Client: Which surface of the target does this antibody Fv cover? The target is a MarR family winged helix-turn-helix transcriptional regulator from uncultured Megasphaera sp.

Target sequence: MDHLQAGHFFGIINRRSQAFITWACQAWNLSYSEYITLMALYQNDGCSQNDLCASLQSDKAMTARNVKLLEEKGFVRREQSGADKRFKYLSLTDQALAVQGKLESILKSWTDCVSRGIDEATLAKALSIMQLVADNAVHSDFALVWPEGREQHEK

Starting design: VH: EVQLLESGPELVRLGASVKVSCKASGYTAHGGRMYWVKQSHGKSLEWIGYINIGPGRTSYNQKFKGKATLTVDKSSSTAFMHLNSLTSEDSAVYYCARKPPFGSILRTNFYWGQGTSVTVSS VL: DIVMTQAAPSVPVTPGESVSISCRSSKSLLDILGFIELYWFLQRPGQSPQLLIYRAFNRASGVPDRFSGSGSGTAFTLRISKVEAEDVGVYYCMQMLEDTGTFGGGTKLDVK

Folding the sequences together gives this model.
Amino acid sequence: MDHLQAGHFFGIINRRSQAFITWACQAWNLSYSEYITLMALYQNDGCSQNDLCASLQSDKAMTARNVKLLEEKGFVRREQSGADKRFKYLSLTDQALAVQGKLESILKSWTDCVSRGIDEATLAKALSIMQLVADNAVHSDFALVWPEGREQHEK
Amino acid sequence: EVQLLESGPELVRLGASVKVSCKASGYTAHGGRMYWVKQSHGKSLEWIGYINIGPGRTSYNQKFKGKATLTVDKSSSTAFMHLNSLTSEDSAVYYCARKPPFGSILRTNFYWGQGTSVTVSS
Amino acid sequence: DIVMTQAAPSVPVTPGESVSISCRSSKSLLDILGFIELYWFLQRPGQSPQLLIYRAFNRASGVPDRFSGSGSGTAFTLRISKVEAEDVGVYYCMQMLEDTGTFGGGTKLDVK
């Protein structure tokens, strides 16, 4: 495997995806990370902020900032659970629900563009492989991956 | 871990109503979607619909509109399915099911209740 | 509504053999993220359904690697290599592209 080439392709895809989403979502004053956060909530309406953080594989501070911005922009509301008054869940506002279809169509347009010329069977296989690679990354133990790094962090 | 506990078996009369409960333990008790599924004896599974436990928003399979009503009791974090005007065709096992609110793009599962048998007698 | 069809109501198999179970959808199950929203469940006798495969290709946690999913477009297959006696039950495909999903009619695996 050409390790430099694989990392380069991933970097291009990520940077171009962020640029497109940022450009397309200016009409709603949404940043890329706000867009990603909101898209996750369309699939998980009523979750806690901690659940959302885990789903996005993001840190708590970044998740909290994005939720606060979405709340200030009128897309998300924090509501108190009746069962445990200290538990709060995130619910989508009517404003968020009204624009859901358009925001989803933006992602579909991008996906159609970057998958152009790839048949469904090949694309599905590629996504399955990428999912396995991502899962390995999420469950990695850095000290096992590069034991010399463990020694450096113990200093 | 998510565990779903449904209410016990029901024997009900033709034309009556029944209410099946589903209580989730742990974190999922506060949010996400609870699905309801019907299985008549010897037949396939059918989605009835779902309810978002936090906001209480529902979506129904068209076949079950008017027959089933999904609710949640926020004080107990318990989901309910109410079936009205029962006929013999409503005799079935009813499951609640939950996809974790973070069916991550990387991994997911489905958790199922043990099933509630509803028998409608004349 | 998306119709899910499992043409074979049952499939006999001898332990140790491999088997494939087919499922067809009335339209593509590709979602906006590029995933195929097809799921396979096993319901053993007297038990609740159990997820085997999610999003067409991925084994759920705890599912042996003798189970695999494949397919594209509107045609999907669950393959079980080296069938064991514990694999007896009814196998359902399900789509979850829409707000409420749709199950296939089920295929009973009749282990001899």

Consultant: The heavy chain covers the target's loop from N44 to C47 and the nearby strands. The light chain rests on the target's helices around E104 to K108 and A121 to Q131. Numbering runs sequentially along each chain. Every structure and outcome here is a computed prediction, not a laboratory measurement.

Client: With the starting design as the baseline, is binding tighter or looser after light-chain F57L?

Consultant: Neither, really, as predicted, so the baseline stays. In CDR-L2, phenylalanine lies against target A124 and S128, while the smaller leucine keeps only S128. Elsewhere, light-chain S28 gains a hydrogen bond to target E120.

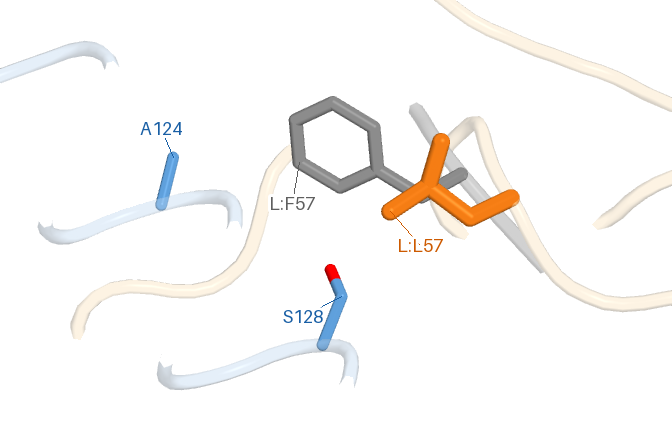
Light-chain F57L beside target A124 and S128, with the old side chain gray, the new one orange and target residues blue. In every panel, a dashed line is a polar contact in that particular model; the description keeps to bonds found in a majority of the models.

Client: After light-chain I32V+L33Y, how well does the antibody bind?

Consultant: Better than before, by prediction, and this mutant becomes the baseline. In CDR-L1, valine keeps isoleucine's contact with target E104 but loses K108. Leucine meets only target L107, whereas tyrosine also reaches M39 and Q43. The larger ring plausibly fills that patch better, though this mutant alone cannot separate the two changes.

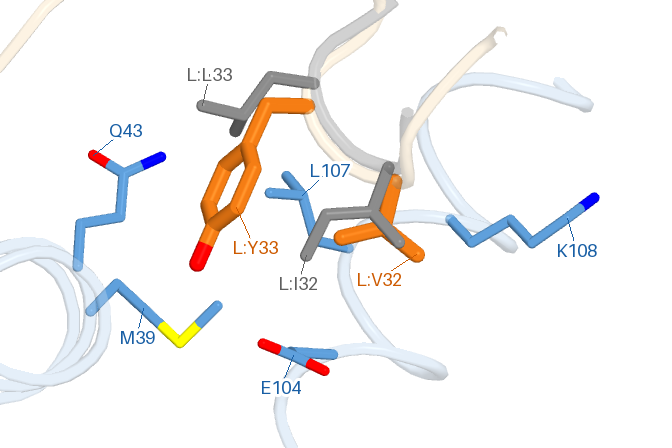
Light-chain I32V+L33Y with target M39, Q43, E104, L107 and K108.

Client: Would you expect heavy-chain P101F to loosen the hold?

Consultant: No, it is predicted to tighten it, and the change is carried forward. The CDR-H3 proline only grazes target N44 and D51, while phenylalanine settles against N44, G46 and C47. A flat ring probably suits this loop, where glycine leaves the backbone accessible. Heavy-chain R57 also gains a salt bridge with target D94, and light-chain Y33 a hydrogen bond to target E104.

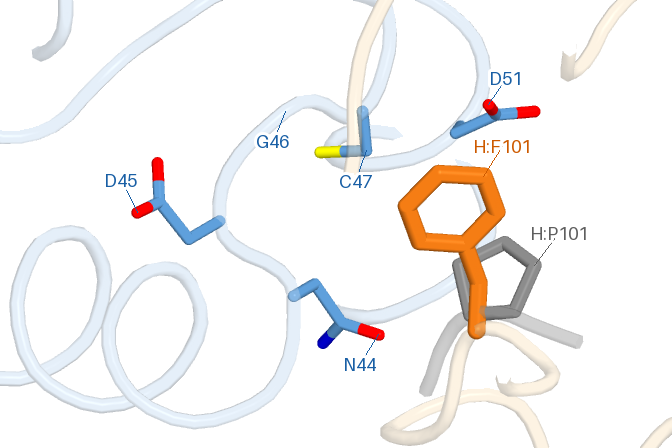
Heavy-chain P101F with target N44 to C47 and D51.

Client: Is the heavy-chain N52V mutant stronger or weaker than the baseline?

Consultant: Neither, it is modelled as about on par, and is not kept. The CDR-H2 asparagine hydrogen-bonds to target D45, whereas valine just brushes D45 and G46. Heavy-chain R57 also loses its bonds to target L92 and D94, while heavy-chain P55 gains packing against target S91. Those polar links seem dispensable here, or their loss is offset.

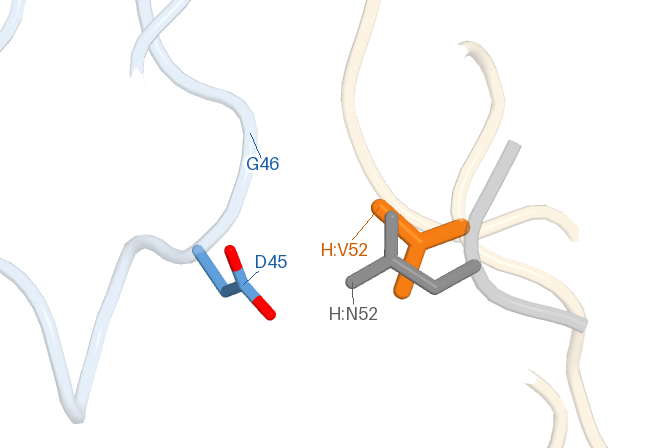
Heavy-chain N52V with target D45 and G46.

Client: Does heavy-chain S104K improve on the baseline?

Consultant: No, predicted binding declines. The CDR-H3 serine skims target S55, and lysine forms a salt bridge with target D51. But the antibody shifts, breaking the bonds from heavy-chain H30 to target S81 and heavy-chain R57 to target D94. The new bridge apparently does not repay that rearrangement.

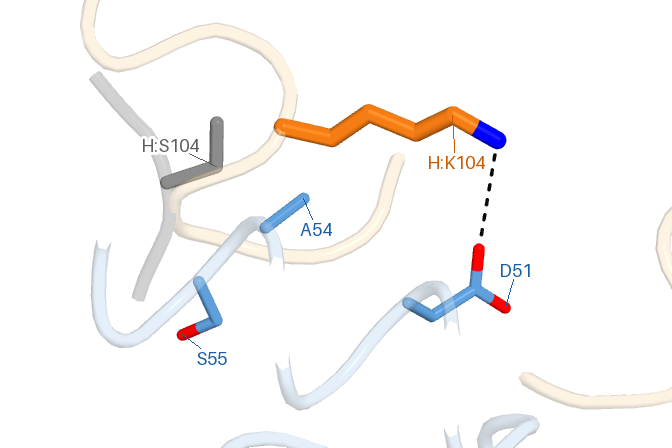
Heavy-chain S104K with target D51, A54 and S55.

Client: Tighter or looser after heavy-chain S104E?

Consultant: Looser, in the prediction. Glutamate trades a faint contact with target S55 for one with H139. The antibody moves, giving heavy-chain R107 a salt bridge with target D135 but pulling heavy-chain H30 off target S81. Since both charges fare worse, this position may need a small, neutral residue.

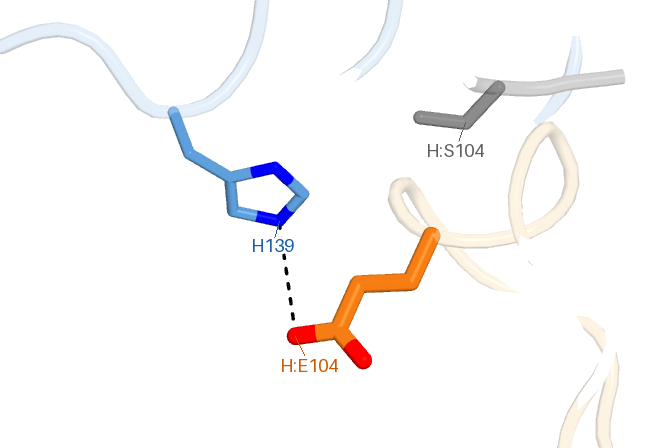
Heavy-chain S104E near target H139, with the old binder laid onto the new pose.

Client: How well does it bind after heavy-chain N52D?

Consultant: Probably less well, according to the model. The hydrogen bond to target D45 gives way to two negative charges close together. Neutral valine also gives up that bond yet is tolerated, so repulsion is the likelier cause.

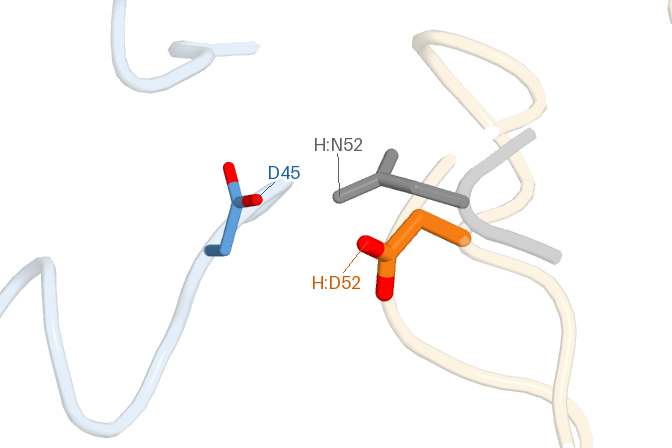
Heavy-chain N52D beside target D45.

Client: Would you expect heavy-chain L106A + light-chain G34R to loosen the hold?

Consultant: Yes, the computed hold loosens. In CDR-H3, leucine hardly reaches target H139, and alanine sits against D135. In CDR-L1, glycine grazes target L127, while arginine lies along T111, L123 and L127 and forms a salt bridge with D112. However, the pose changes, and heavy-chain contacts with target G46, S81 and D94 are lost. Those losses may outweigh the gains, but neither change can be blamed alone.

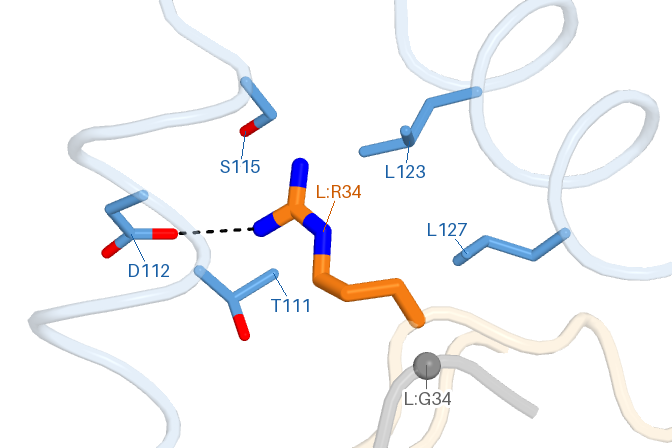
Light-chain G34R with target T111, D112, S115, L123 and L127.

Client: Is heavy-chain F102W a stronger or weaker binder than the baseline?

Consultant: Weaker, as modelled. This CDR-H3 position keeps its backbone hydrogen bond to target N44, and tryptophan adds another to S55 and contact with Q43. Yet the antibody shifts, parting heavy-chain H30 from target S81 and breaking the bond from heavy-chain N52 to target D45. The bigger ring may fit only by displacing the other loops.

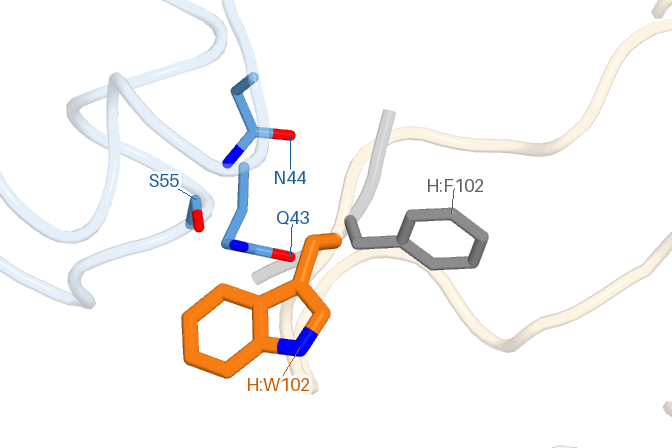
Heavy-chain F102W with target Q43, N44 and S55.

Client: Does light-chain Y33L improve binding?

Consultant: No, binding is expected to decline. Restoring leucine keeps target L107 but gives up M39, Q43 and E104, including the hydrogen bond, and the pose moves. This mutant isolates the tyrosine, whose value probably lies in the reach of its ring and a hydroxyl that can pair with glutamate.

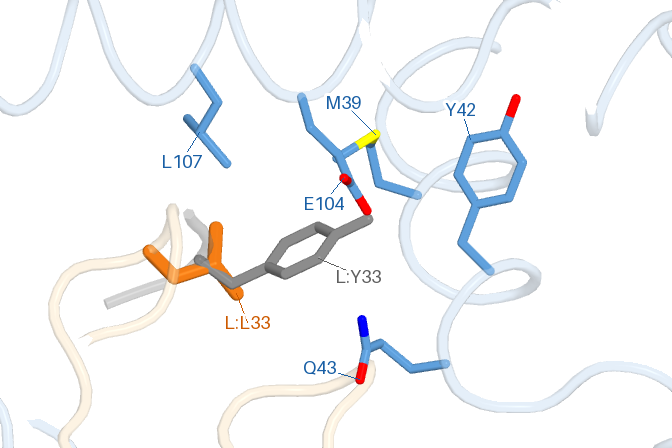
Light-chain Y33L with target M39, Y42, Q43, E104 and L107.

Client: Tighter or looser after heavy-chain F102Q + light-chain Y33L?

Consultant: Looser, by prediction. Glutamine retains the backbone hydrogen bond to target N44 and adds contact with Q43, while leucine again reaches only target L107. Losing the tyrosine is unfavorable by itself, so glutamine's own effect remains unclear.

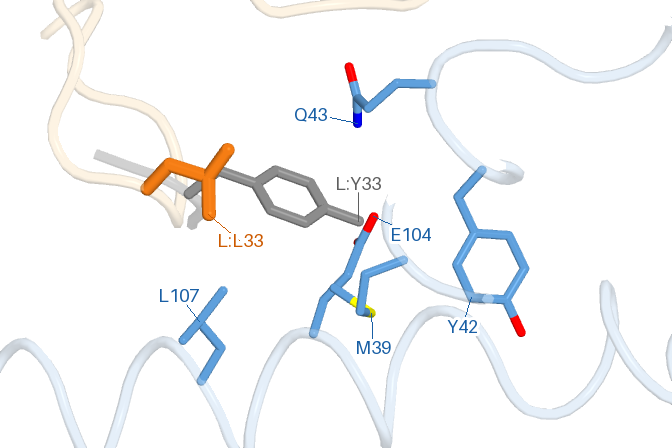
The light-chain Y33L change of this pair, with target M39, Y42, Q43, E104 and L107.

Client: After light-chain V32F, how well does it bind?

Consultant: Probably less well, the model suggests. Both side chains lie against target E104 and K108, so the ring finds no new partner. Meanwhile, light-chain N58 loses its hydrogen bond to target Q131, and heavy-chain R57 its bridge to target D94. The extra bulk may disturb the fit elsewhere.

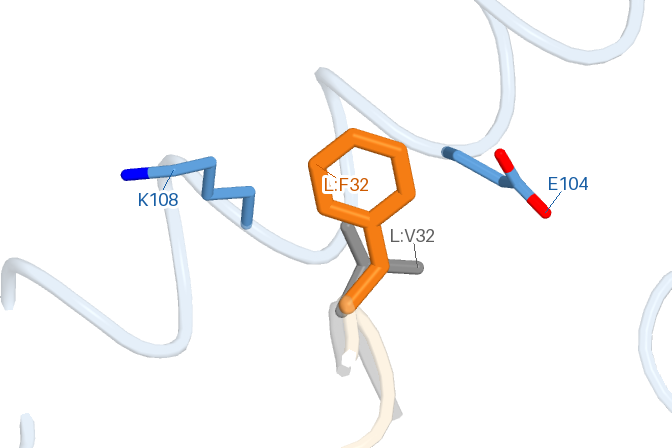
Light-chain V32F with target E104 and K108.

Client: Would you expect heavy-chain P55T to loosen the hold?

Consultant: No, the predicted hold tightens, making this the new baseline. The CDR-H2 proline lightly touches target E79 and S91, and threonine just brushes S91. The contacts do not explain the gain, though replacing proline might let the loop relax.

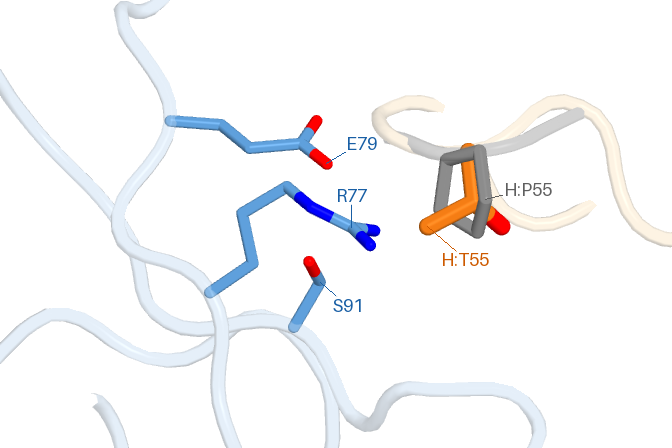
Heavy-chain P55T with target R77, E79 and S91.

Client: Is heavy-chain I105A stronger or weaker than that baseline?

Consultant: Neither, it is computed to be about level, so isoleucine stays. That CDR-H3 residue has no consistent target contact, and alanine only skims target Q57 and H139. The side chain appears to contribute little.

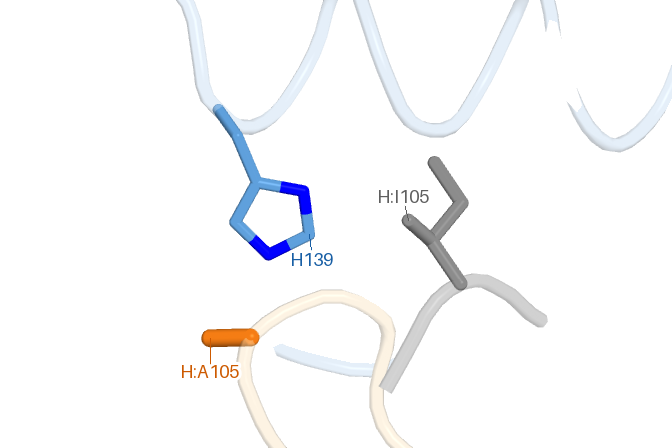
Heavy-chain I105A near target H139, with the old binder laid onto the new pose.

Client: Does heavy-chain H30T+I105A improve binding?

Consultant: No, modelled binding declines. The CDR-H1 histidine hydrogen-bonds to target S81 and rests against F87. Threonine keeps F87 but bonds to target S48 and D51 instead, while alanine meets target A134 and D135. The antibody shifts, and heavy-chain R57 loses target D94 and L97. Since the alanine alone is about neutral, replacing histidine is the likelier cause, although the changes could interact.

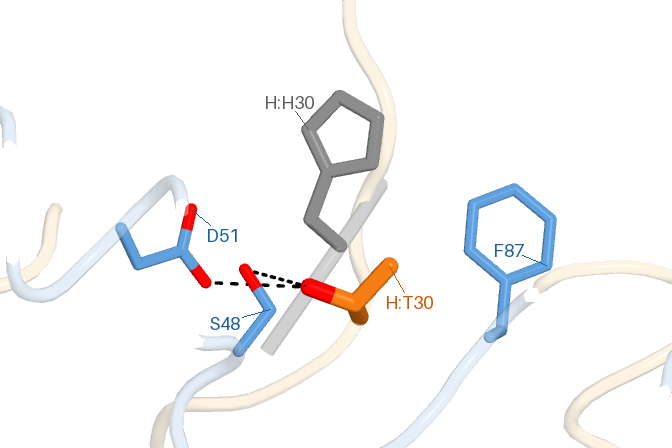
Heavy-chain H30T with target S48, D51 and F87, with the old binder laid onto the new pose.

Client: Which design comes out best overall?

Consultant: The one carrying light-chain I32V+L33Y and heavy-chain P55T+P101F. It is predicted to bind far better than the start, with moderate confidence in the modelled interface.

Final design: VH: EVQLLESGPELVRLGASVKVSCKASGYTAHGGRMYWVKQSHGKSLEWIGYINIGTGRTSYNQKFKGKATLTVDKSSSTAFMHLNSLTSEDSAVYYCARKPFFGSILRTNFYWGQGTSVTVSS VL: DIVMTQAAPSVPVTPGESVSISCRSSKSLLDVYGFIELYWFLQRPGQSPQLLIYRAFNRASGVPDRFSGSGSGTAFTLRISKVEAEDVGVYYCMQMLEDTGTFGGGTKLDVK

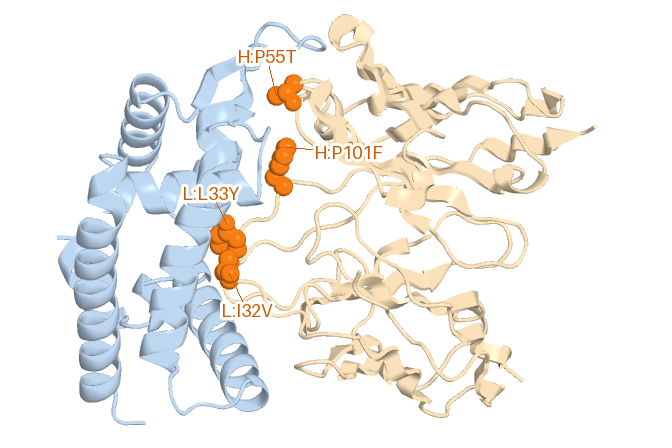
The whole final complex, with the target pale blue, the binder pale orange and side chains that differ from the start as orange spheres.

Client: So what does this target want from a binder?

Consultant: The predictions favor aromatic rings at two places: light-chain Y33 against target M39, Q43, E104 and L107, and heavy-chain F101 on the target's N44 to C47 loop. They also prefer threonine to proline at heavy-chain 55, and compact valine to phenylalanine at light-chain 32.

Polar contacts surround these. Heavy-chain H30 bonds to target S81, heavy-chain R57 to target L92 and D94, and heavy-chain F102 to target N44 through a backbone hydrogen bond. Light-chain S28, R55 and N58 bond to target E120, Q43 and Q131, respectively.

The predictions disfavor a negative charge at heavy-chain 52 beside target D45, either charge at heavy-chain 104, and tryptophan at heavy-chain 102. Overall, they favor filling out the existing interface over new contacts that pull the antibody away from those it already makes.